Q: The target is peptidyl-tRNA hydrolase from unclassified Candidatus Bathyarchaeota: MCIVLRMDLGMSTGKLIAQAAHAAVGASDLGKKENHKAWRNWRDKGAKKVSLEAESLKELKELQSKAVDLDIVNIIIQDAGHTEVPTGTITALGLGPDKSDLLDKVTGSLPLI

The starting minibinder is: SKVKELYEQYVELIEEMRNRENLTRDDLEAVFEILDGMMDHAESEEDEELLNRAMRVLDEYFGS

Here is the predicted structure of the unmutated complex.
């Protein structure tokens, strides 16, 4: 599972953790339903999560498009309307869970958080 | 229950994190580990409600 956080929004570290947690839970729930075999294998191997940086909404949408093209389960996280960012702001992208080599095709050049 | 025990640990973690200015990747990993445990052991409607509360706690404490 990869979690991509927008670093261009000025979010505090606590807000980033909250958005990453929403992405992790959301992607796990979606993967359980839509790609159960990959989800179960990922859980059995320790449910590893990798948190990564994106510099813009454009970059995050490009990553999502690449995930769609590779049939990788993906979820967009939108802020629930707190004061740090406007309501509905796209803050994070959850990718997978899936095989690490497949996820690397989408995210292999991104900085680790 | 196991989920309730994990939820109590989670609330303690979030409260401790709120009292610090410098949050780290280790804090993120601790949050993930407890949430994973809650998802692994959730079986009842009560367990699912505790997970929903855990997500609301994050939003309340860090959604300022």
């Amino acid at each position: 599972m990869c979690i991509v956080l927008r670093m261009d929004l000025g979010m505090s570290t606590g807000k980033l953790i909250a958005q990453a947690a929403h992405a992790a839970v959301g992607a796990s729930d979606l993967g359980k339903k839509e790609n159960h075999k990959a989800w179960r294998n990922w859980r059995d191997k320790g449910a590893k999560k990798v948190s990564l940086e994106a510099e813009s909404l454009k970059e995050l949408k490009e990553l999502q498009s690449k995930a769609v093209d590779l049939d990788i389960v993906n979820i967009i996280i939108q802020d629930a309307g707190h004061t740090e960012v406007p309501t509905g702001t796209i803050t994070a992208l959850g990718l997978g869970p899936d095989k690490s080599d497949l996820l690397d095709k989408v995210t292999g050049s991104l900085p680790l958080i | 229950s196991k989920v309730k025990e994990l939820y109590e640990q989670y609330v303690e973690l979030i409260e401790e994190m709120r009292n610090r200015e410098n949050l780290t990747r280790d804090d993120l990993e601790a949050v993930f580990e407890i949430l994973d445990g809650m998802m692994d052991h959730a079986e009842s409607e009560e367990d699912e409600e505790l997970l929903n509360r855990a997500m609301r706690v994050l939003d309340e404490y860090f959604g300022s």

Every structure and effect discussed here is predicted, and none is measured.

What do the binder swaps R25->L and A42->M do?

A: Predicted affinity rises. In helix 2, R25 hydrogen-bonds to the backbone of target I113, whereas leucine rests against that residue, plausibly a good nonpolar match. Loop position 42 has no lasting target contact either way, though neither swap is tested alone. Both carry forward in the best design so far.

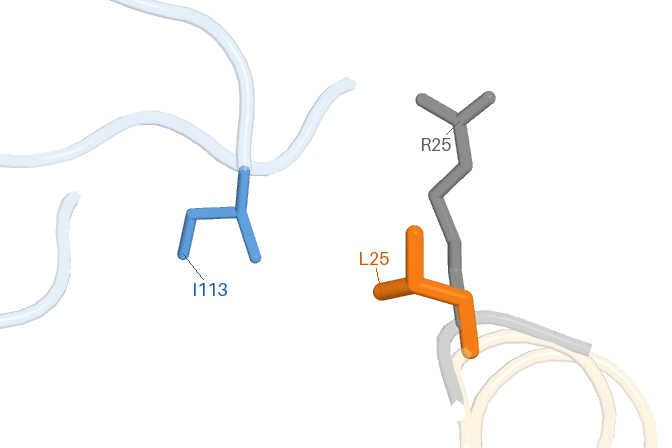
Binder swap R25->L beside target I113, with the old side chain gray, the new one orange and target residues blue. These views use one predicted model apiece and draw its polar contacts as dashes; the text goes by what most predictions agree on, which may be fewer bonds.

Q: What about adding V11->M, E45->D and M55->L?

A: This mutant comes out ahead in the prediction. In helix 3, leucine keeps methionine's contacts with target A21, H22 and V25, while positions 11 and 45 make no lasting contact. Binder L35 and L51 now meet target A21 and V25 respectively, although binder G63 loses a backbone hydrogen bond to target K15. Leucine may let the helices settle more snugly, but the credit cannot be divided. All three swaps join the best design so far.

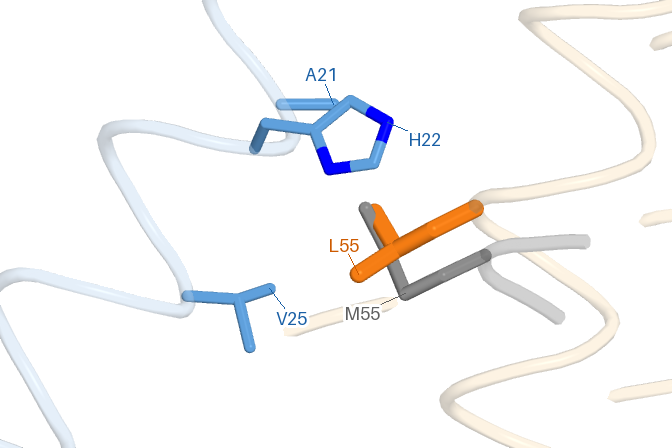
Binder swap M55->L with target A21, H22 and V25.

Q: How does that design take V31->E, D36->E and D59->V?

A: Predicted affinity falls sharply, and no reliable binding arrangement emerges. Beforehand, binder V31 touches target I17, D36 forms a salt bridge with target K49, and D59 hydrogen-bonds to target H22. Putting a charge beside isoleucine and removing a hydrogen-bonding side chain could both hurt. The swaps are dropped.

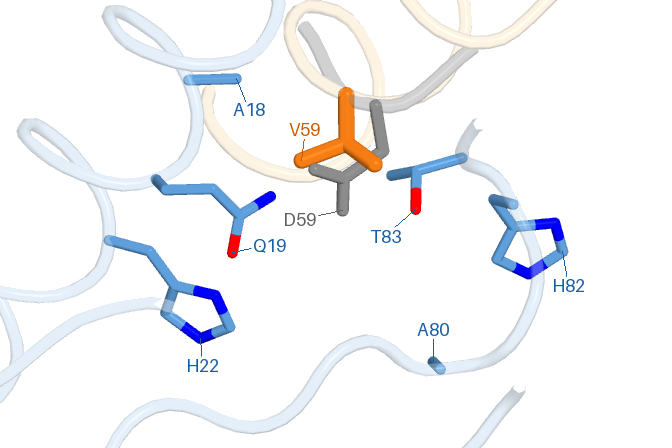
Binder swap D59->V with target residues including H22 and H82.

Q: And F32->W with L55->T?

A: The pair is predicted to impair binding greatly. In helix 2, tryptophan retains phenylalanine's contacts with target I3, A20, A24 and K49, adding a hydrogen bond to the target's A20 backbone. Threonine, however, loses target A21 and only grazes target H22 and V25. A small polar residue may cover that patch poorly, or the larger ring may displace its neighbours. Neither swap stays.

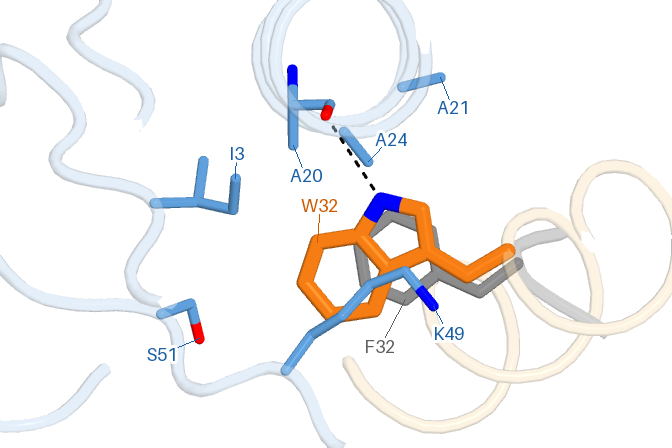
Binder swap F32->W among target I3, A20, A24 and K49.

Q: What happens with F32->E and G63->Q?

A: The mutant underperforms badly in silico and is discarded. It cannot be placed on the target with confidence, so its contacts are unknown. Binder G63, in the tail, only skims the target to begin with. The likelier problem is replacing the F32 ring with a charge in a largely nonpolar pocket, even with target K49 nearby.

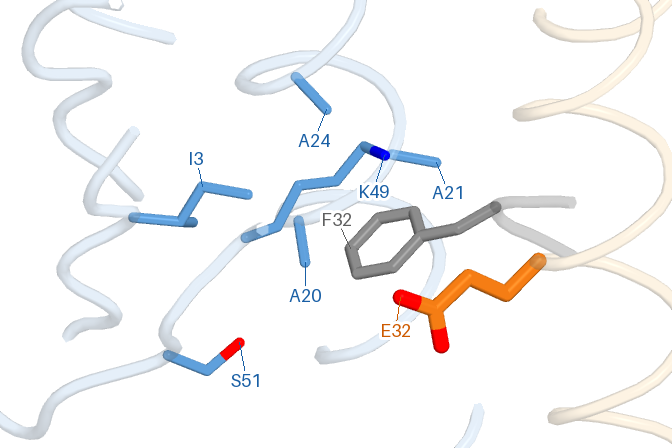
Binder swap F32->E with target I3, A20, A24 and K49.

Q: How do M39->E, L58->T and S64->N fare?

A: They are expected to reduce affinity and are not kept. In helix 2, M39 lies against target V25 and S28. Glutamate hydrogen-bonds to target S28 and pairs with target R43, but gives up the valine. T58 still meets target A18, while N64 loses the backbone hydrogen bond to target H82. The new polar contacts apparently fail to repay these losses.

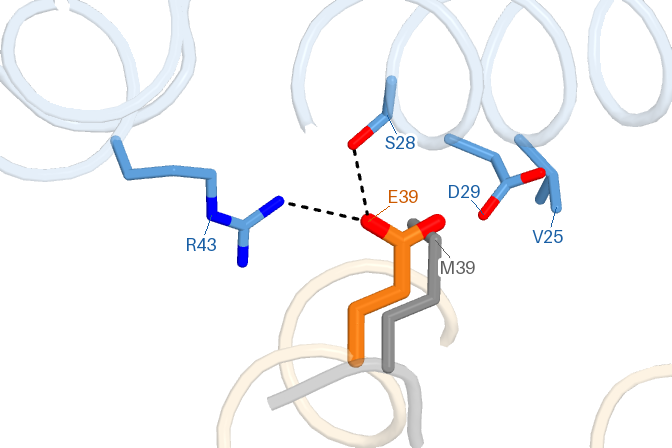
Binder swap M39->E near target V25, S28 and R43.

Q: What about M39->R with D59->S?

A: This pair comes out far behind in the prediction. Arginine also hydrogen-bonds to target S28 and loses target V25, and it brings positive charge close to target R43, which probably repels it. In helix 3, serine preserves the hydrogen bond to target H22 but lacks aspartate's wider contact with target H22 and H82. The best design so far stands.

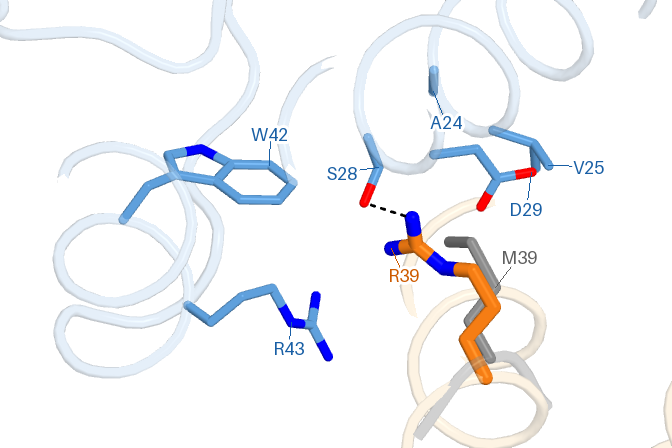
Binder swap M39->R near target V25, S28 and R43.

Q: What follows from L23->E, T24->A and G63->Y?

A: Predicted affinity drops steeply, leaving no trustworthy model of the complex. Binder L23 normally reaches from its loop to target T13 and I17, which binder T24 only brushes. A charge may suit that spot poorly, and tyrosine may crowd the tail, but no contacts are available to confirm either idea. All three are dropped.

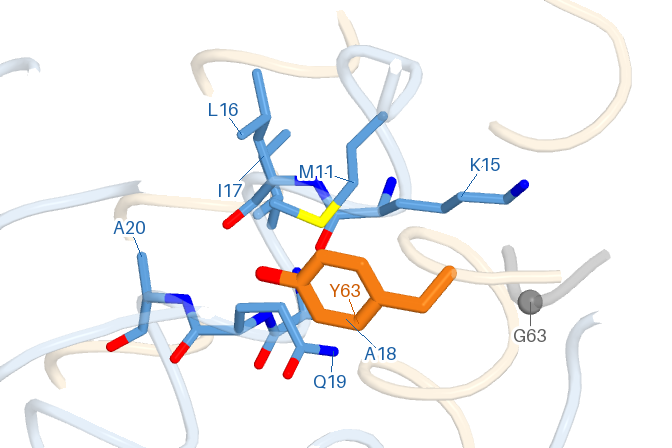
Binder swap G63->Y, with the mutant laid onto the earlier design's pose, near target K15, A18 and Q19.

Q: And D40->E, D59->G and E60->Y?

A: These are predicted to impair binding and are set aside. Binder D40 forms a salt bridge with target R43, while the longer glutamate hardly engages it, suggesting that geometry matters as well as charge. Glycine removes the hydrogen bond to target H22, and Y60 loses glutamate's faint contact with target H82.

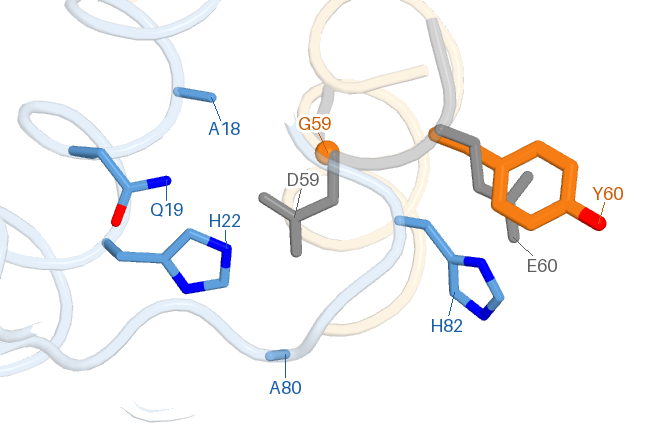
Binder swaps D59->G and E60->Y with target A18, H22 and H82.

Q: What do L23->S, L28->W and L51->M do?

A: The mutant underperforms by a wide margin in silico and is rejected. Serine lets go of target T13 and I17, while tryptophan spreads from leucine's partner, target I17, onto target T13 and G14. M51 keeps target V25. The binder shifts, and its M17 and V31 both lose target I17, so the bulky ring may gain contacts at its neighbours' expense.

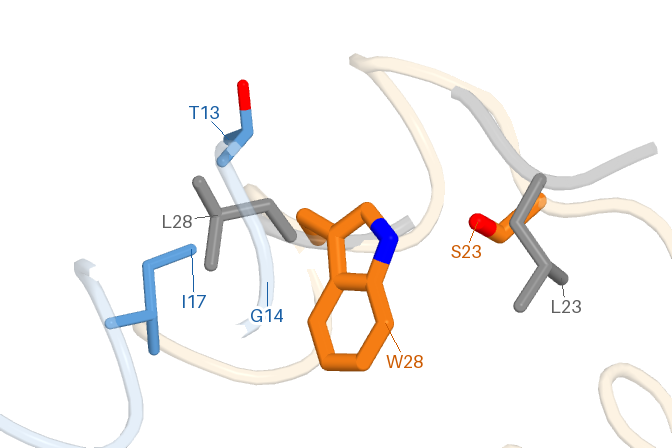
Binder swaps L28->W and L23->S, with the old binder laid onto the new pose, beside target T13, G14 and I17.

Q: How about V31->I, M39->I and Y61->I?

A: Predicted affinity falls, so none is retained. I31 meets target I17 more loosely than valine does, and I39 leaves target V25 and S28 for target R43. Position 61 has no stable contact in either form. Branched isoleucine may lack the reach and flexibility of methionine at 39.

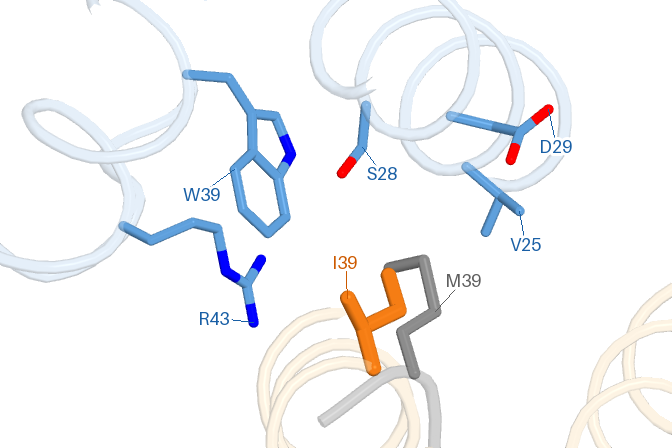
Binder swap M39->I with target V25, S28 and R43.

Q: What is the result of L23->S, F32->I and D59->F?

A: A large loss of affinity is expected, and the binder's placement becomes uncertain. The swaps alter three contact sites at once: the loop at target T13 and I17, the ring in the pocket by target A20, and the hydrogen bond to target H22. Their separate costs cannot be read, and none carries forward.

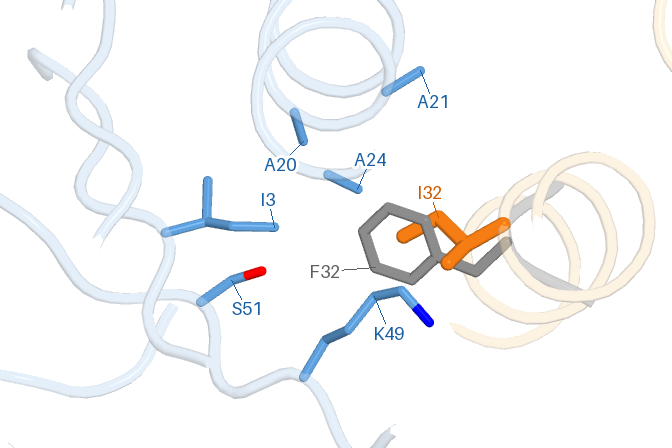
Binder swap F32->I, with the mutant laid onto the earlier design's pose, among target I3, A20, A24 and K49.

Q: And L28->F with D40->R?

A: The mutant comes out behind in the prediction and is dropped. Phenylalanine keeps target I17 and adds target L5, L16 and A20. Arginine, though, turns the salt bridge with target R43 into a meeting of like charges. Repulsion is a plausible cause, and whether F28 would help alone remains open.

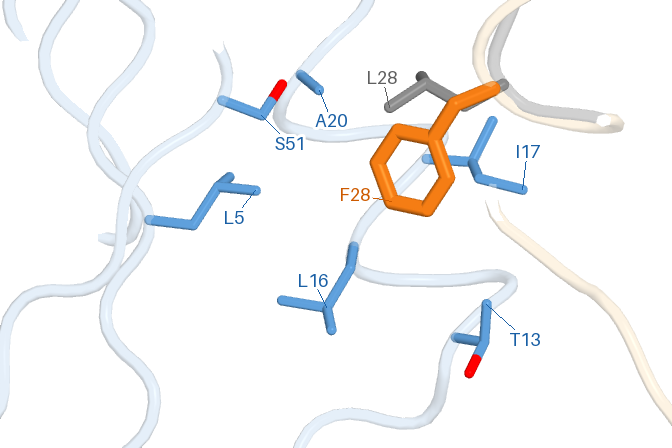
Binder swap L28->F with target L5, L16, I17 and A20.

Q: What about F32->L, M39->L and D40->N?

A: Together they are expected to reduce affinity. L32 touches target A21 and K49 but no longer reaches target I3, A20 or A24. L39 holds target V25 while losing target S28, and neutral N40 lies against target R43 without a salt bridge. Each seemingly mild swap gives something up, and the best design so far is unchanged.

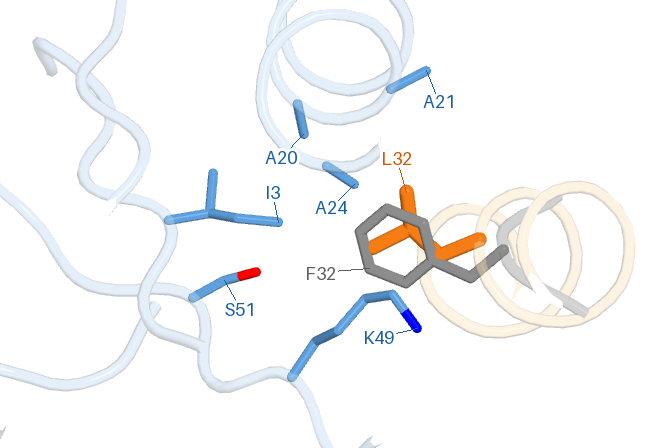
Binder swap F32->L with target I3, A20, A21, A24 and K49.

Q: What does D40->E do alongside D59->Y?

A: The pair underperforms in silico and is not kept. Tyrosine touches target A18, Q19, H22 and H82, but its hydrogen bond goes to target Q19 instead of H22. Glutamate again loses the salt bridge to target R43. The ring's broader contact apparently does not offset these losses.

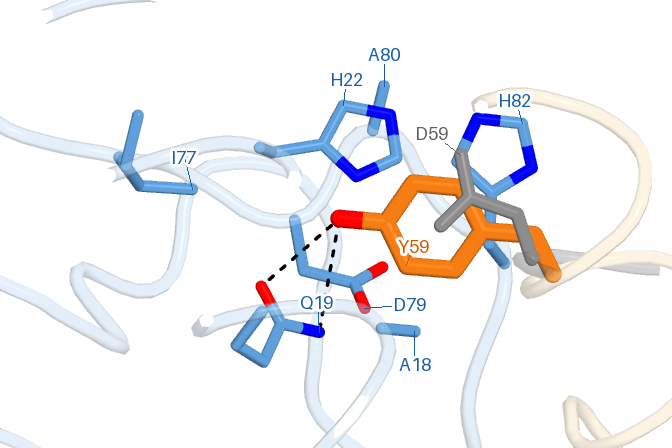
Binder swap D59->Y with target A18, Q19, H22 and H82.

Q: How do L25->F, D27->G and D36->E turn out?

A: They are predicted to impair binding severely and are discarded. Phenylalanine keeps target I113 and adds target L5 and I17, and binder E36 preserves the salt bridge to target K49. Glycine loses a light touch on target I17, which binder M17 and V31 also leave. The contacts do not readily explain so large a drop, though glycine may destabilize helix 2.

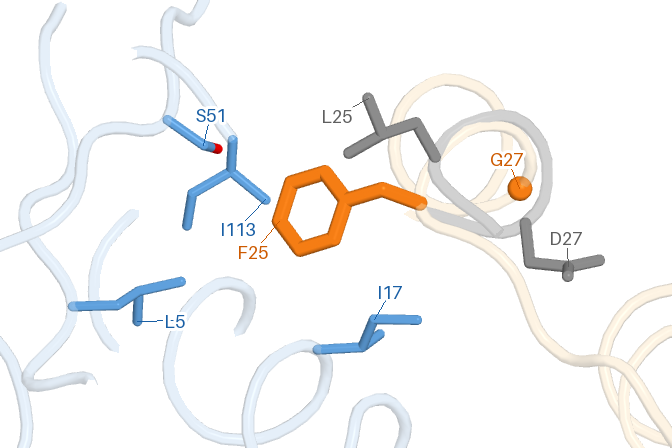
Binder swaps L25->F and D27->G with target L5, I17 and I113.

Q: And L23->Q, F32->V and E60->L?

A: Predicted affinity falls, and all three are dropped. Glutamine still reaches target T13 and I17, and L60 forfeits only a faint contact. Valine keeps just target K49, probably leaving the pocket underfilled, despite a new salt bridge from binder E33 to that lysine.

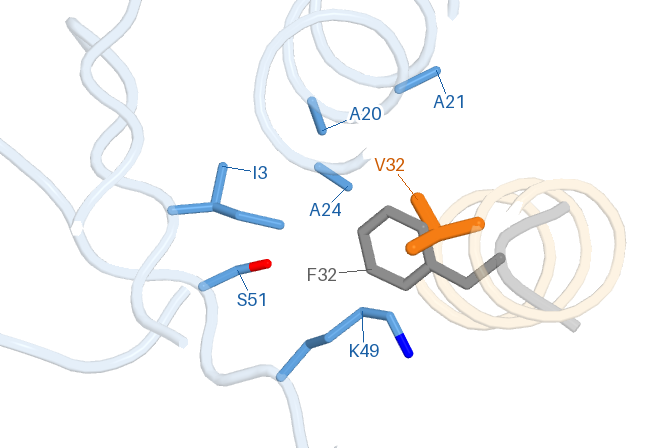
Binder swap F32->V with target I3, A20, A24 and K49.

Q: What happens with T24->F, F32->Y and L55->E?

A: The mutant comes out far behind in the prediction and is rejected. Binder F24 finds no lasting partner, while tyrosine keeps the pocket contacts and hydrogen-bonds to target S51. Glutamate gains a hydrogen bond to target H22 but loses target A21. Burying its charge, or tyrosine's hydroxyl, may cost more than the new bonds return.

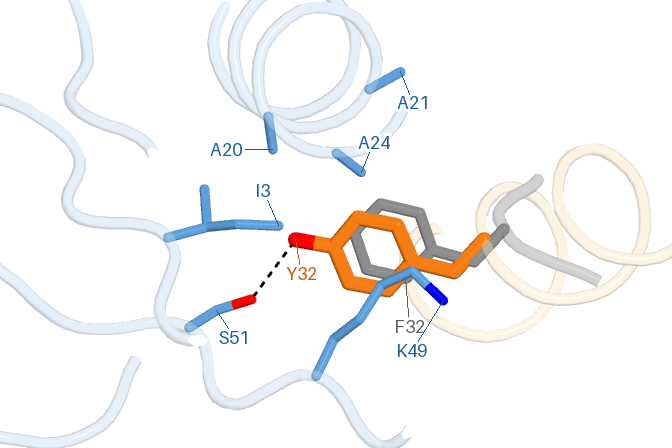
Binder swap F32->Y with target I3, A20, A24, K49 and S51.

Q: How does D59->Y fare with S64->T?

A: The pair is expected to reduce affinity and is set aside. Threonine preserves the backbone hydrogen bond to target H82, while tyrosine again bonds to target Q19 in place of H22. Binder L25 also loses target I113. Since both Y59 mutants fall behind, tyrosine is the likelier cause.

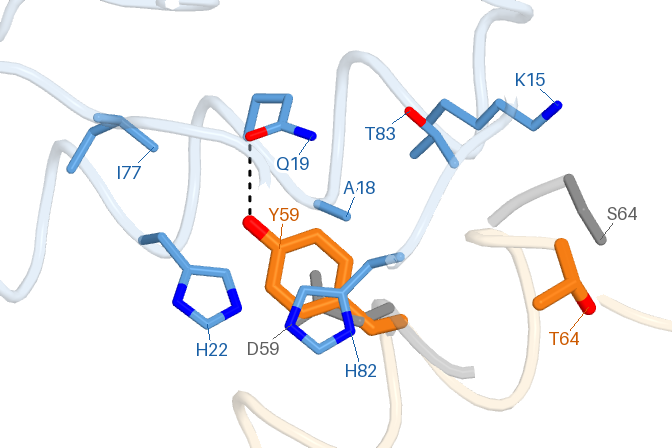
Binder swaps D59->Y and S64->T with target A18, Q19, H22 and H82.

Q: Which design is best overall?

A: The one carrying V11->M, R25->L, A42->M, E45->D and M55->L far outperforms the start in silico, with a confidently predicted interface. Its sequence is: SKVKELYEQYMELIEEMRNRENLTLDDLEAVFEILDGMMDHMESDEDEELLNRALRVLDEYFGS

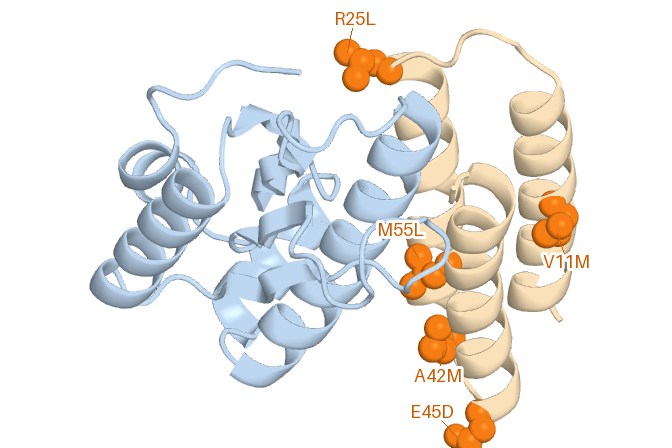
The final complex, with the target pale blue, the binder pale orange and side chains that differ from the start as orange spheres.

Q: What does this target want from a binder?

A: The predictions favor a nonpolar face along the target helix from T13 to S28, although the grouped swaps make each position's role an inference. Binder F32 fills the pocket by target I3, A20 and A24. Binder M17, L23, L28 and V31 surround target I17, and binder L35, M39, L51 and L55 cover target A21 and V25. Binder L25, L58 and F62 extend that face to target I113, A18 and G14 respectively.

Short acidic side chains are favored around it: binder D36 for target K49, D40 for target R43, and D59 for target H22. The predictions disfavor charged or small polar residues on the nonpolar face, replacing phenylalanine at 32, positive charge near target R43, and larger rings that gain contacts while displacing existing ones.